# Side-chain swaps in a nanobody against a snail lipid-recognition protein

A tryptophan, with its broad, flat indole ring, stands in a loop of the MD-2-related lipid-recognition domain-containing protein of Pomacea canaliculata. That loop is the site approached by a 118-residue nanobody.

Target sequence: MTVVDVTQPRHPEPKSVVAVAEWTTLPSSFSAVSVCCVLLHVGQTARLRLLAAVAGSRDKVVKSVASNGTCATPGVLAFRVHDTYKVDASFTPEVDAETAVARVWAIVWSLKQAVDLKQPNVCASGLLTCPLKAGIPSNTSFTFHVDPPMTISSPLNVIIMFKLVNTEGESGEEEIFCVKSNIVIEPASSLTFVALV

Starting nanobody: EVQLQESGGGLVQAGGSLRLSCAASGSIGSTYAMGWYRQAPGKQREVVAVISGSGITLYVDSVKGRFTISRDNAKNTVYLQMNSLKPEDTAVYYCNVRLERDPDYEEWGKGTLVTVSS

This is the structural model for those sequences.
């Protein structure tokens, strides 16, 4: 794997660097920041490292979750307060589902905060073809706005829990999948204030 | 299993101070986070302050600079020092714990009433 430095030192850098790197081939002496700054293009999506939410959760239904956040470390994306991001999910359901509603929580120590999604019902919004059929690969996407209940003054490690549910299951709500991932929330940009002027 | 007991609530005049304590029964060590929440009459429970197992803290903006969360891992106790109290701080205060490795595990205390008179 070839490491490409996208931070051109002699030109004005546009604003951000999105890292896409193959972790198994990089020298161990590279810093995590250097690895994350090796990106081919601004605005590309990168994959989050997924974990089971709890024992028995349907985490293996999910093939990948990717977003246009910036790379903080391998498998961990950074998201800036007051910015909006797109998330793409690929999964293969294990059960048939008539509906699909996305639910996301941000967890910081003892704080658990529901994340308001623009279009959480991914069937009704056309973000997913429904009904879902067991064994048939499916893709969906949604956007989210980063709006925590407190001022963030330095980067903050957060656990995101992402669940897709069928709200019309035989016993009520039925899990289609549930995964979690580590992310970083970054403080609002100082350019946000300048943009208001 | 963890059980939580808050203490230190009471009536105080505006500008005064109170210190809340919340003792956790059981031996969980430093791998869990603790926090303080409050609920005023007719309002939803809201976060006040949280503290990680390693002692890193977060505060909502309305209490920053006036309230201090701290913990004593040897006593399995979290504290909330509340200074410069205002009538709008009147609420039932709850402590909670959450496992850092398994954030679906949480426990809540029963609450302690703080009343700030004008």
């Amino acid at each position: 794997m070839t490491v490409v430095d996208v931070t051109q030192p002699r030109h004005p850098e546009p604003k951000s660097v999105v890292a896409v790197a193959e972790w198994t081939t990089l020298p161990s002496s590279f810093s995590a920041v250097s690895v994350c700054c090796v990106l081919l293009h601004v605005g590309q999506t990168a994959r989050l490292r997924l974990l089971a939410a709890v024992a028995g959760s349907r985490d293996k239904v999910v093939k990948s979750v990717a977003s246009n956040g910036t790379c903080a470390t391998p498998g961990v994306l950074a998201f800036r307060v007051h910015d909006t991001y797109k998330v793409d999910a690929s999964f293969t359901p294990e059960v048939d589902a008539e509906t699909a509603v996305a639910r996301v929580w941000a967890i910081v120590w003892s704080l658990k905060q529901a994340v308001d999604l623009k279009q959480p019902n991914v069937c009704a919004s056309g973000l997913l073809t429904c009904p879902l059929k067991a064994g048939i690969p499916s893709n969906t996407s949604f956007t989210f706005h980063v709006d925590p209940p407190m001022t963030i003054s330095s980067p903050l490690n957060v656990i995101i829990m992402f669940k897709l549910v069928n709200t019309e299951g035989e016993s009520g709500e039925e899990e289609i999948f549930c995964v979690k991932s580590n992310i970083v929330i970054e403080p609002a940009s100082s350019l946000t204030f300048v943009a208001l002027v | 299993e963890v059980q939580l007991q808050e203490s230190g609530g009471g009536l105080v005049q505006a500008g005064g101070s109170l210190r809340l304590s919340c003792a956790a029964s059981g031996s969980i060590g430093s791998t869990y986070a603790m926090g303080w929440y409050r609920q005023a009459p007719g309002k939803q429970r809201e976060v006040v302050a949280v503290i990680s197992g390693s002692g890193i803290t977060l505060y909502v903006d309305s209490v920053k600079g006036r309230f201090t969360i701290s913990r004593d891992n040897a006593k399995n106790t979290v504290y909330l020092q509340m200074n410069s109290l205002k009538p709008e701080d009147t609420a039932v205060y709850y402590c909670n714990v959450r496992l850092e490795r398994d954030p679906d595990y949480e426990e809540w205390g029963k609450g302690t009433l703080v009343t700030v008179s004008s």

All structures and binding effects here come from computer prediction, not from experiments at the bench. Residues are numbered sequentially along each chain, not by an antibody scheme.

At the start, the target's Trp109 lies against the nanobody's CDR2, Ala33 and Arg98, while neighbouring Ser110 forms hydrogen bonds with the binder. Each mutant carries one swap in the nanobody and is compared with the running best, initially the starting design.

## R98Y

Swapping Arg98 in CDR3 for tyrosine is predicted to be severely damaging. The arginine packs against the target's Trp109 and Ser110 and hydrogen-bonds to their backbone. A rigid phenol probably cannot match its reach and donor groups, though the mutant's placement is too uncertain to confirm this.

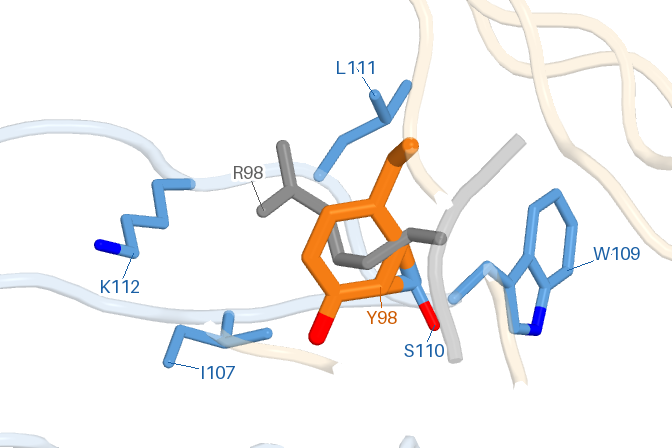
R98Y near the target's Trp109 and Ser110, with the old side chain gray, the new one orange and target residues blue. Dashes in these pictures mark polar contacts in a single prediction; the text goes by what most predictions agree on, which may be fewer bonds.

## D104M

With methionine replacing Asp104 in CDR3, the modelled interaction gets weaker. The aspartate touches the target's Val54 and forms a salt bridge with Lys112. Methionine, which yields no reliable pose, is longer and uncharged, so it may fit this spot poorly as well as giving up the ion pair.

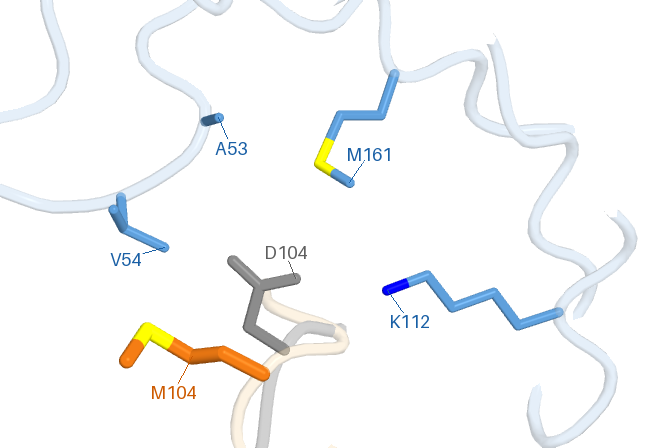
D104M laid onto the earlier design's pose, near the target's Val54 and Lys112.

## P103N

Asparagine in place of CDR3's Pro103 reduces predicted binding. Proline rests its nonpolar ring on the target's Ile107 and restrains the binder's backbone. A flexible, polar residue plausibly does both jobs less well, although its contacts cannot be resolved.

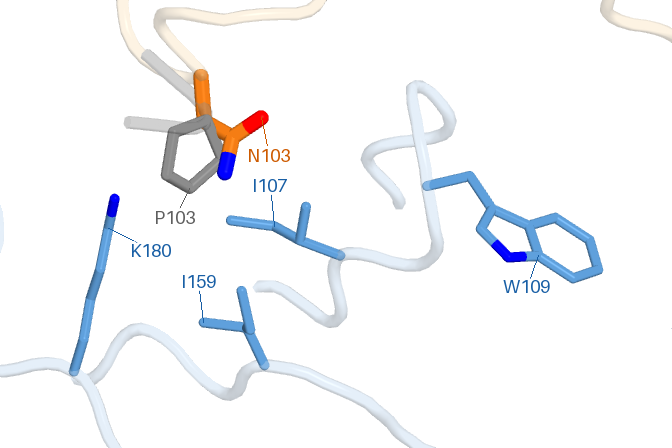
P103N near the target's Ile107 and Trp109.

## D104R

The arginine mutant at position 104 is predicted to bind far more weakly. No dependable complex emerges, but the swap puts a long, positive side chain where aspartate pairs with the target's Lys112. Charge repulsion may add to a poor fit beside Val54.

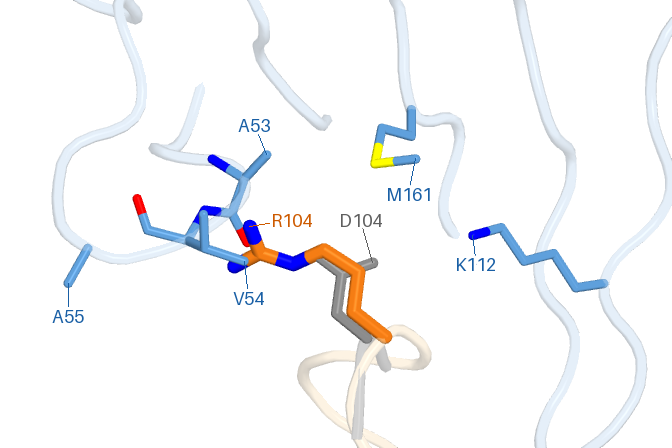
D104R laid onto the earlier design's pose, near the target's Val54 and Lys112.

## I51D

Predicted binding falls sharply when Ile51 in CDR2 becomes aspartate. The isoleucine only grazes the target's Trp109, so direct contact explains little, and the mutant has no clear pose. This position usually faces the nanobody's core, where a charge could unsettle CDR2.

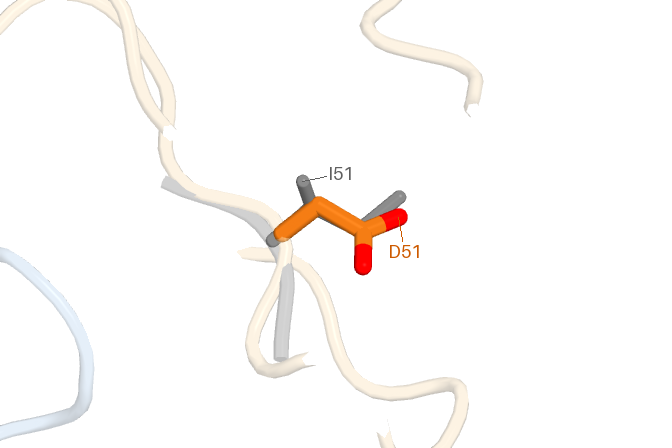
I51D laid onto the earlier design's pose, with no target residue close enough to draw.

## L58Y

Tyrosine at CDR2 position 58 makes the modelled interaction much weaker. Leu58 sits against both Trp109 and Leu156 of the target. The larger, stiffer ring may not fit between them, an inference since the mutant cannot be placed reliably.

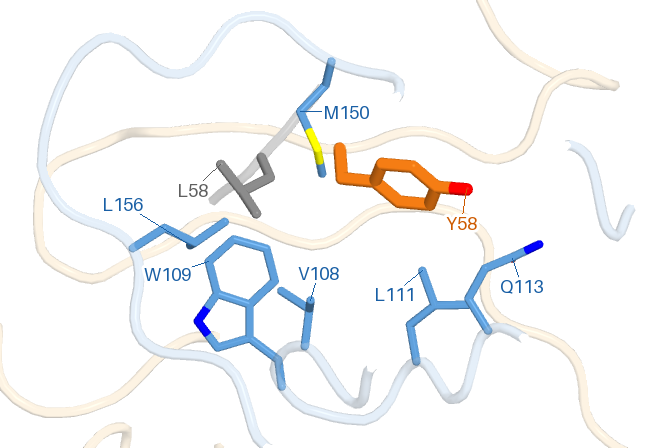
L58Y among the target's Trp109, Met150 and Leu156.

## R98Q

Glutamine at position 98 is predicted to be damaging. Its amide can donate hydrogen bonds, but it is neutral and shorter than arginine, and the pose becomes uncertain. Together with the tyrosine mutant, this suggests that the backbone around the target's Ser110 suits a long, flexible, positive donor.

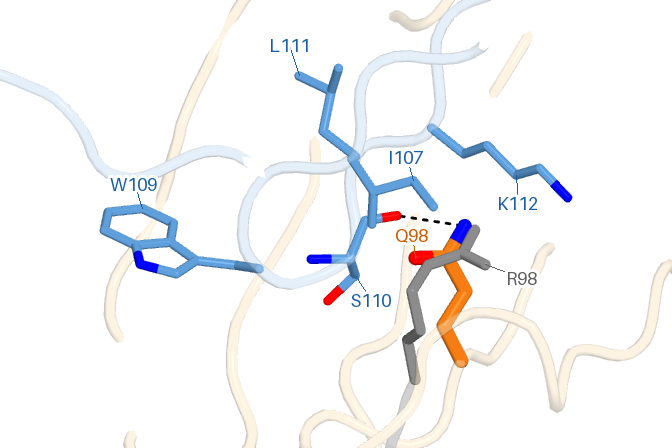
R98Q beside the target's Trp109 and Ser110.

## V50R

Changing Val50 in CDR2 to arginine is predicted to be highly damaging. Valine nestles against the target's Trp109, Ser110 and Leu111. The mutant finds no convincing arrangement, probably because this snug, largely nonpolar spot has neither room nor a partner for a large cation.

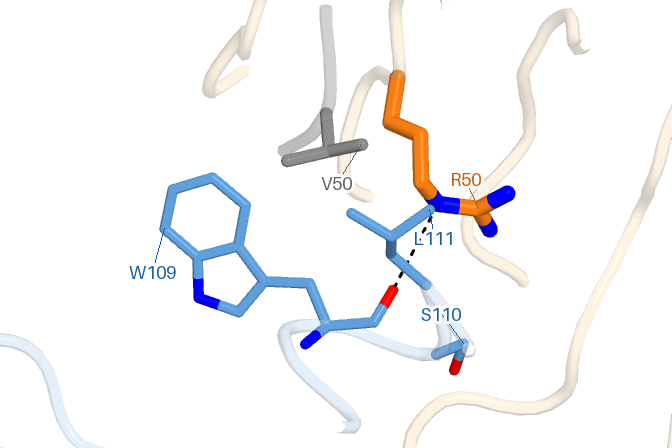
V50R against the target's Trp109, Ser110 and Leu111.

## T31G

Trimming Thr31 in CDR1 to glycine improves predicted binding. Neither residue keeps a steady contact with the target. Elsewhere, however, the binder's Tyr37 now packs against the target's Leu111, and its Asn96 hydrogen-bonds to the Ser110 backbone. Glycine's backbone freedom may let the nanobody settle closer. This mutant becomes the running best.

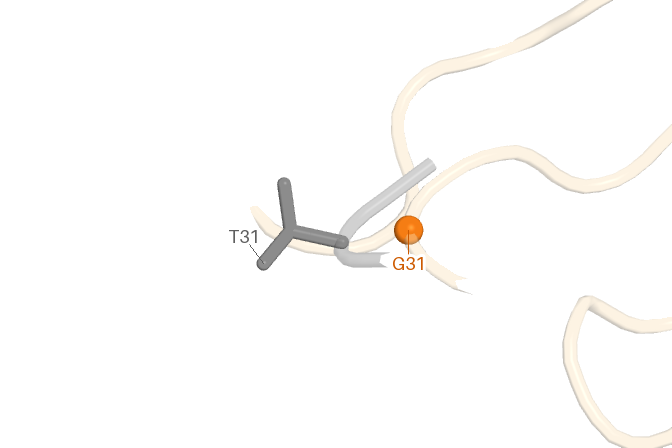
T31G, with no target residue close enough to draw.

## S52T

The mutant with threonine for Ser52 in CDR2 is predicted to bind much more weakly than the running best. Serine lies against the target's Trp109, and threonine adds only a methyl group. With no trustworthy pose to inspect, crowding of the indole or of CDR2 itself is a plausible cause.

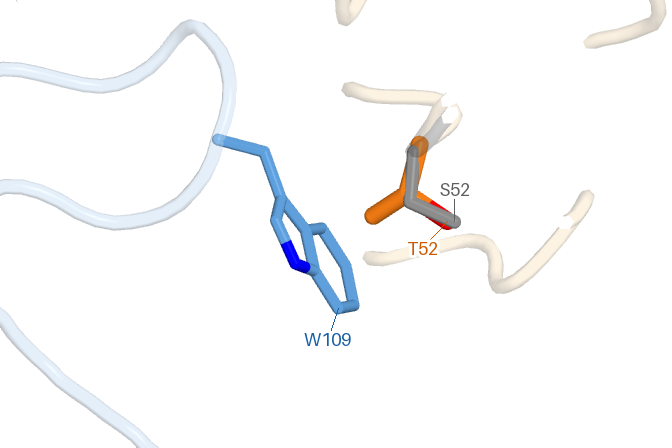
S52T laid onto the earlier design's pose, beside the target's Trp109.

## D104A

Alanine at position 104 greatly reduces predicted binding and leaves the pose unresolved. In the running best, Asp104 touches the target's Val54 but no longer shows the Lys112 salt bridge, so that bond cannot be the whole explanation. Methionine, arginine and alanine all lack a short carboxylate, which may help shape CDR3 or suit the local charge.

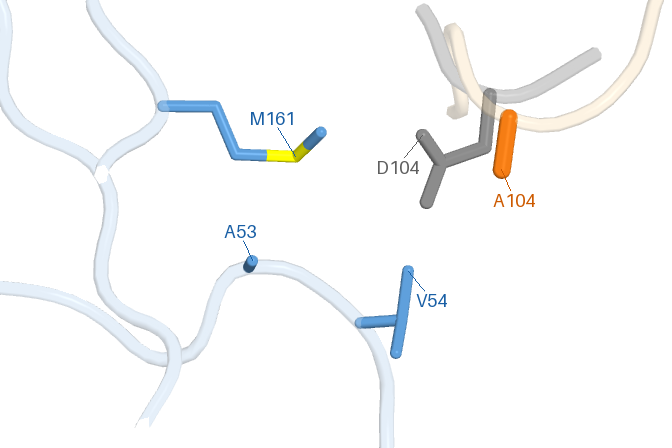
D104A near the target's Ala53 and Val54.

## I56D

Replacing Ile56 in CDR2 with aspartate is predicted to be advantageous. Both side chains pack against the target's Trp109, so the contacts do not explain the gain. The position may be exposed enough for a carboxylate to stay hydrated while touching the ring. I56D joins T31G in the running best.

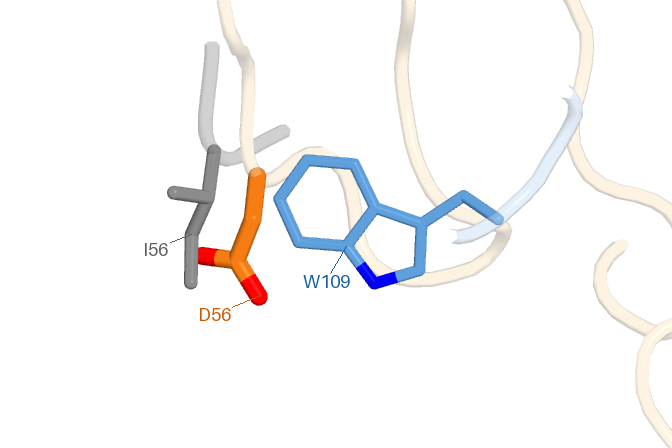
I56D beside the target's Trp109.

## G35H

The modelled interaction gets far weaker with histidine in place of Gly35 in CDR1. Glycine hydrogen-bonds to the target's Ser110 through its backbone, which requires a close approach. An imidazole ring probably blocks that approach, though the mutant's position is uncertain.

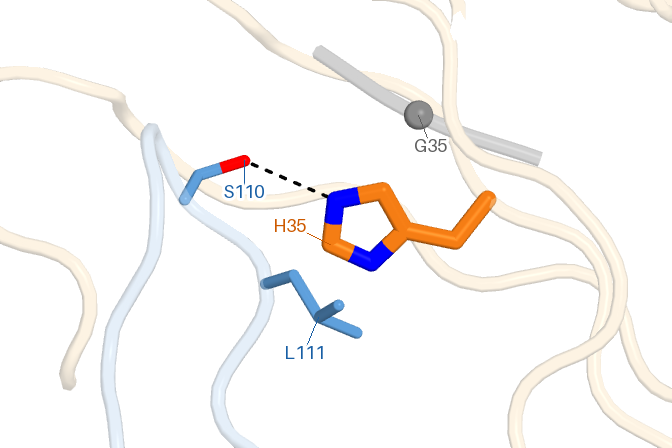
G35H near the target's Ser110 and Leu111.

## T57Y

Tyrosine for Thr57 in CDR2 is predicted to be tolerated, with about the same binding. Either residue only brushes the target's Trp109, suggesting that the side chain points away. The binder's Leu58 regains a contact with the target's Leu156 that had lapsed, but to no clear benefit, and the swap is not kept.

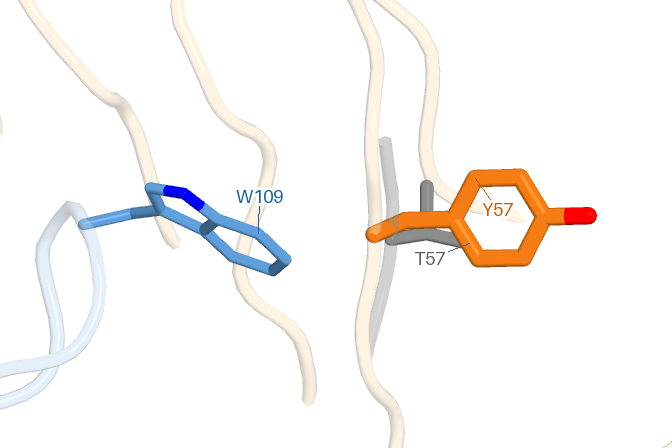
T57Y near the target's Trp109.

## M34S

With serine replacing Met34 in CDR1, the nanobody is predicted to bind more tightly. The backbone hydrogen bond from this position to the target's Ser110 persists. The binder's Tyr37 gains a hydrogen bond to Ser110 and its Leu58 packs on the target's Leu156, while its Asp61 loses packing against the target's Met150 and Thr151.

Position 34 normally points into the nanobody's core, so a smaller side chain may act indirectly by letting the binding face shift. M34S is added to the running best.

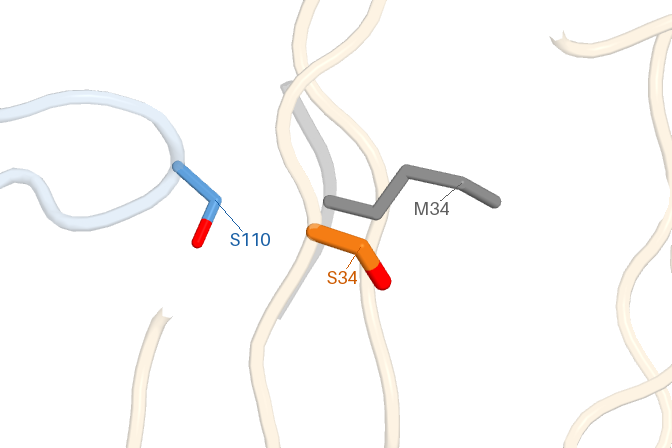
M34S near the target's Ser110.

## Y59H

Predicted binding is essentially unchanged when Tyr59 in CDR2 becomes histidine. Both rings make only glancing contact with the target's Met150, which likely leaves little to gain or lose. The running best keeps its tyrosine.

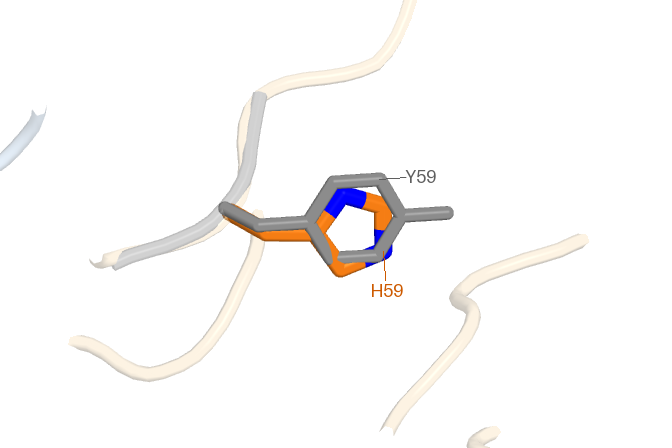
Y59H, with no target residue close enough to draw.

## The final design

The best design overall carries T31G, M34S and I56D. It has a confidently modelled interface and is predicted to bind far more tightly than the starting nanobody.

Final nanobody: EVQLQESGGGLVQAGGSLRLSCAASGSIGSGYASGWYRQAPGKQREVVAVISGSGDTLYVDSVKGRFTISRDNAKNTVYLQMNSLKPEDTAVYYCNVRLERDPDYEEWGKGTLVTVSS

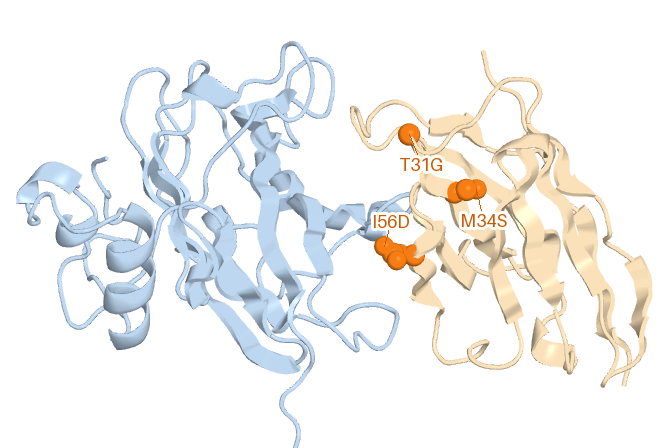
The whole final complex, with the target pale blue, the binder pale orange and the side chains changed from the start as orange spheres.

## What this target wants

The predictions favor a close fit around the target's Trp109, supplied by the binder's Ala33, Val50, Ser52, Asp56 and Leu58. They prefer compact aliphatic side chains at 50 and 58, a small serine at 52, and aspartate over isoleucine at 56.

The target's Ser110 is the hydrogen-bonding hub, met by the binder's backbone at 34 and 35 and by Tyr37, Asn96 and Arg98. Here the models favor glycine at 35 and arginine at 98, with small residues at 31 and 34 apparently helping indirectly. At the edges, they prefer the binder's Pro103 against the target's Ile107 and its Asp104 beside Val54. The framework's Val47, on the target's Leu111 and Pro149, and Asp61, bonded to Thr151, complete the interface but remain untested.

The swaps to avoid, by these predictions, add bulk at 35, 50, 52 or 58, put a charge at 51, or give up Arg98, Pro103 or Asp104. Positions 57 and 59 appear to offer some freedom.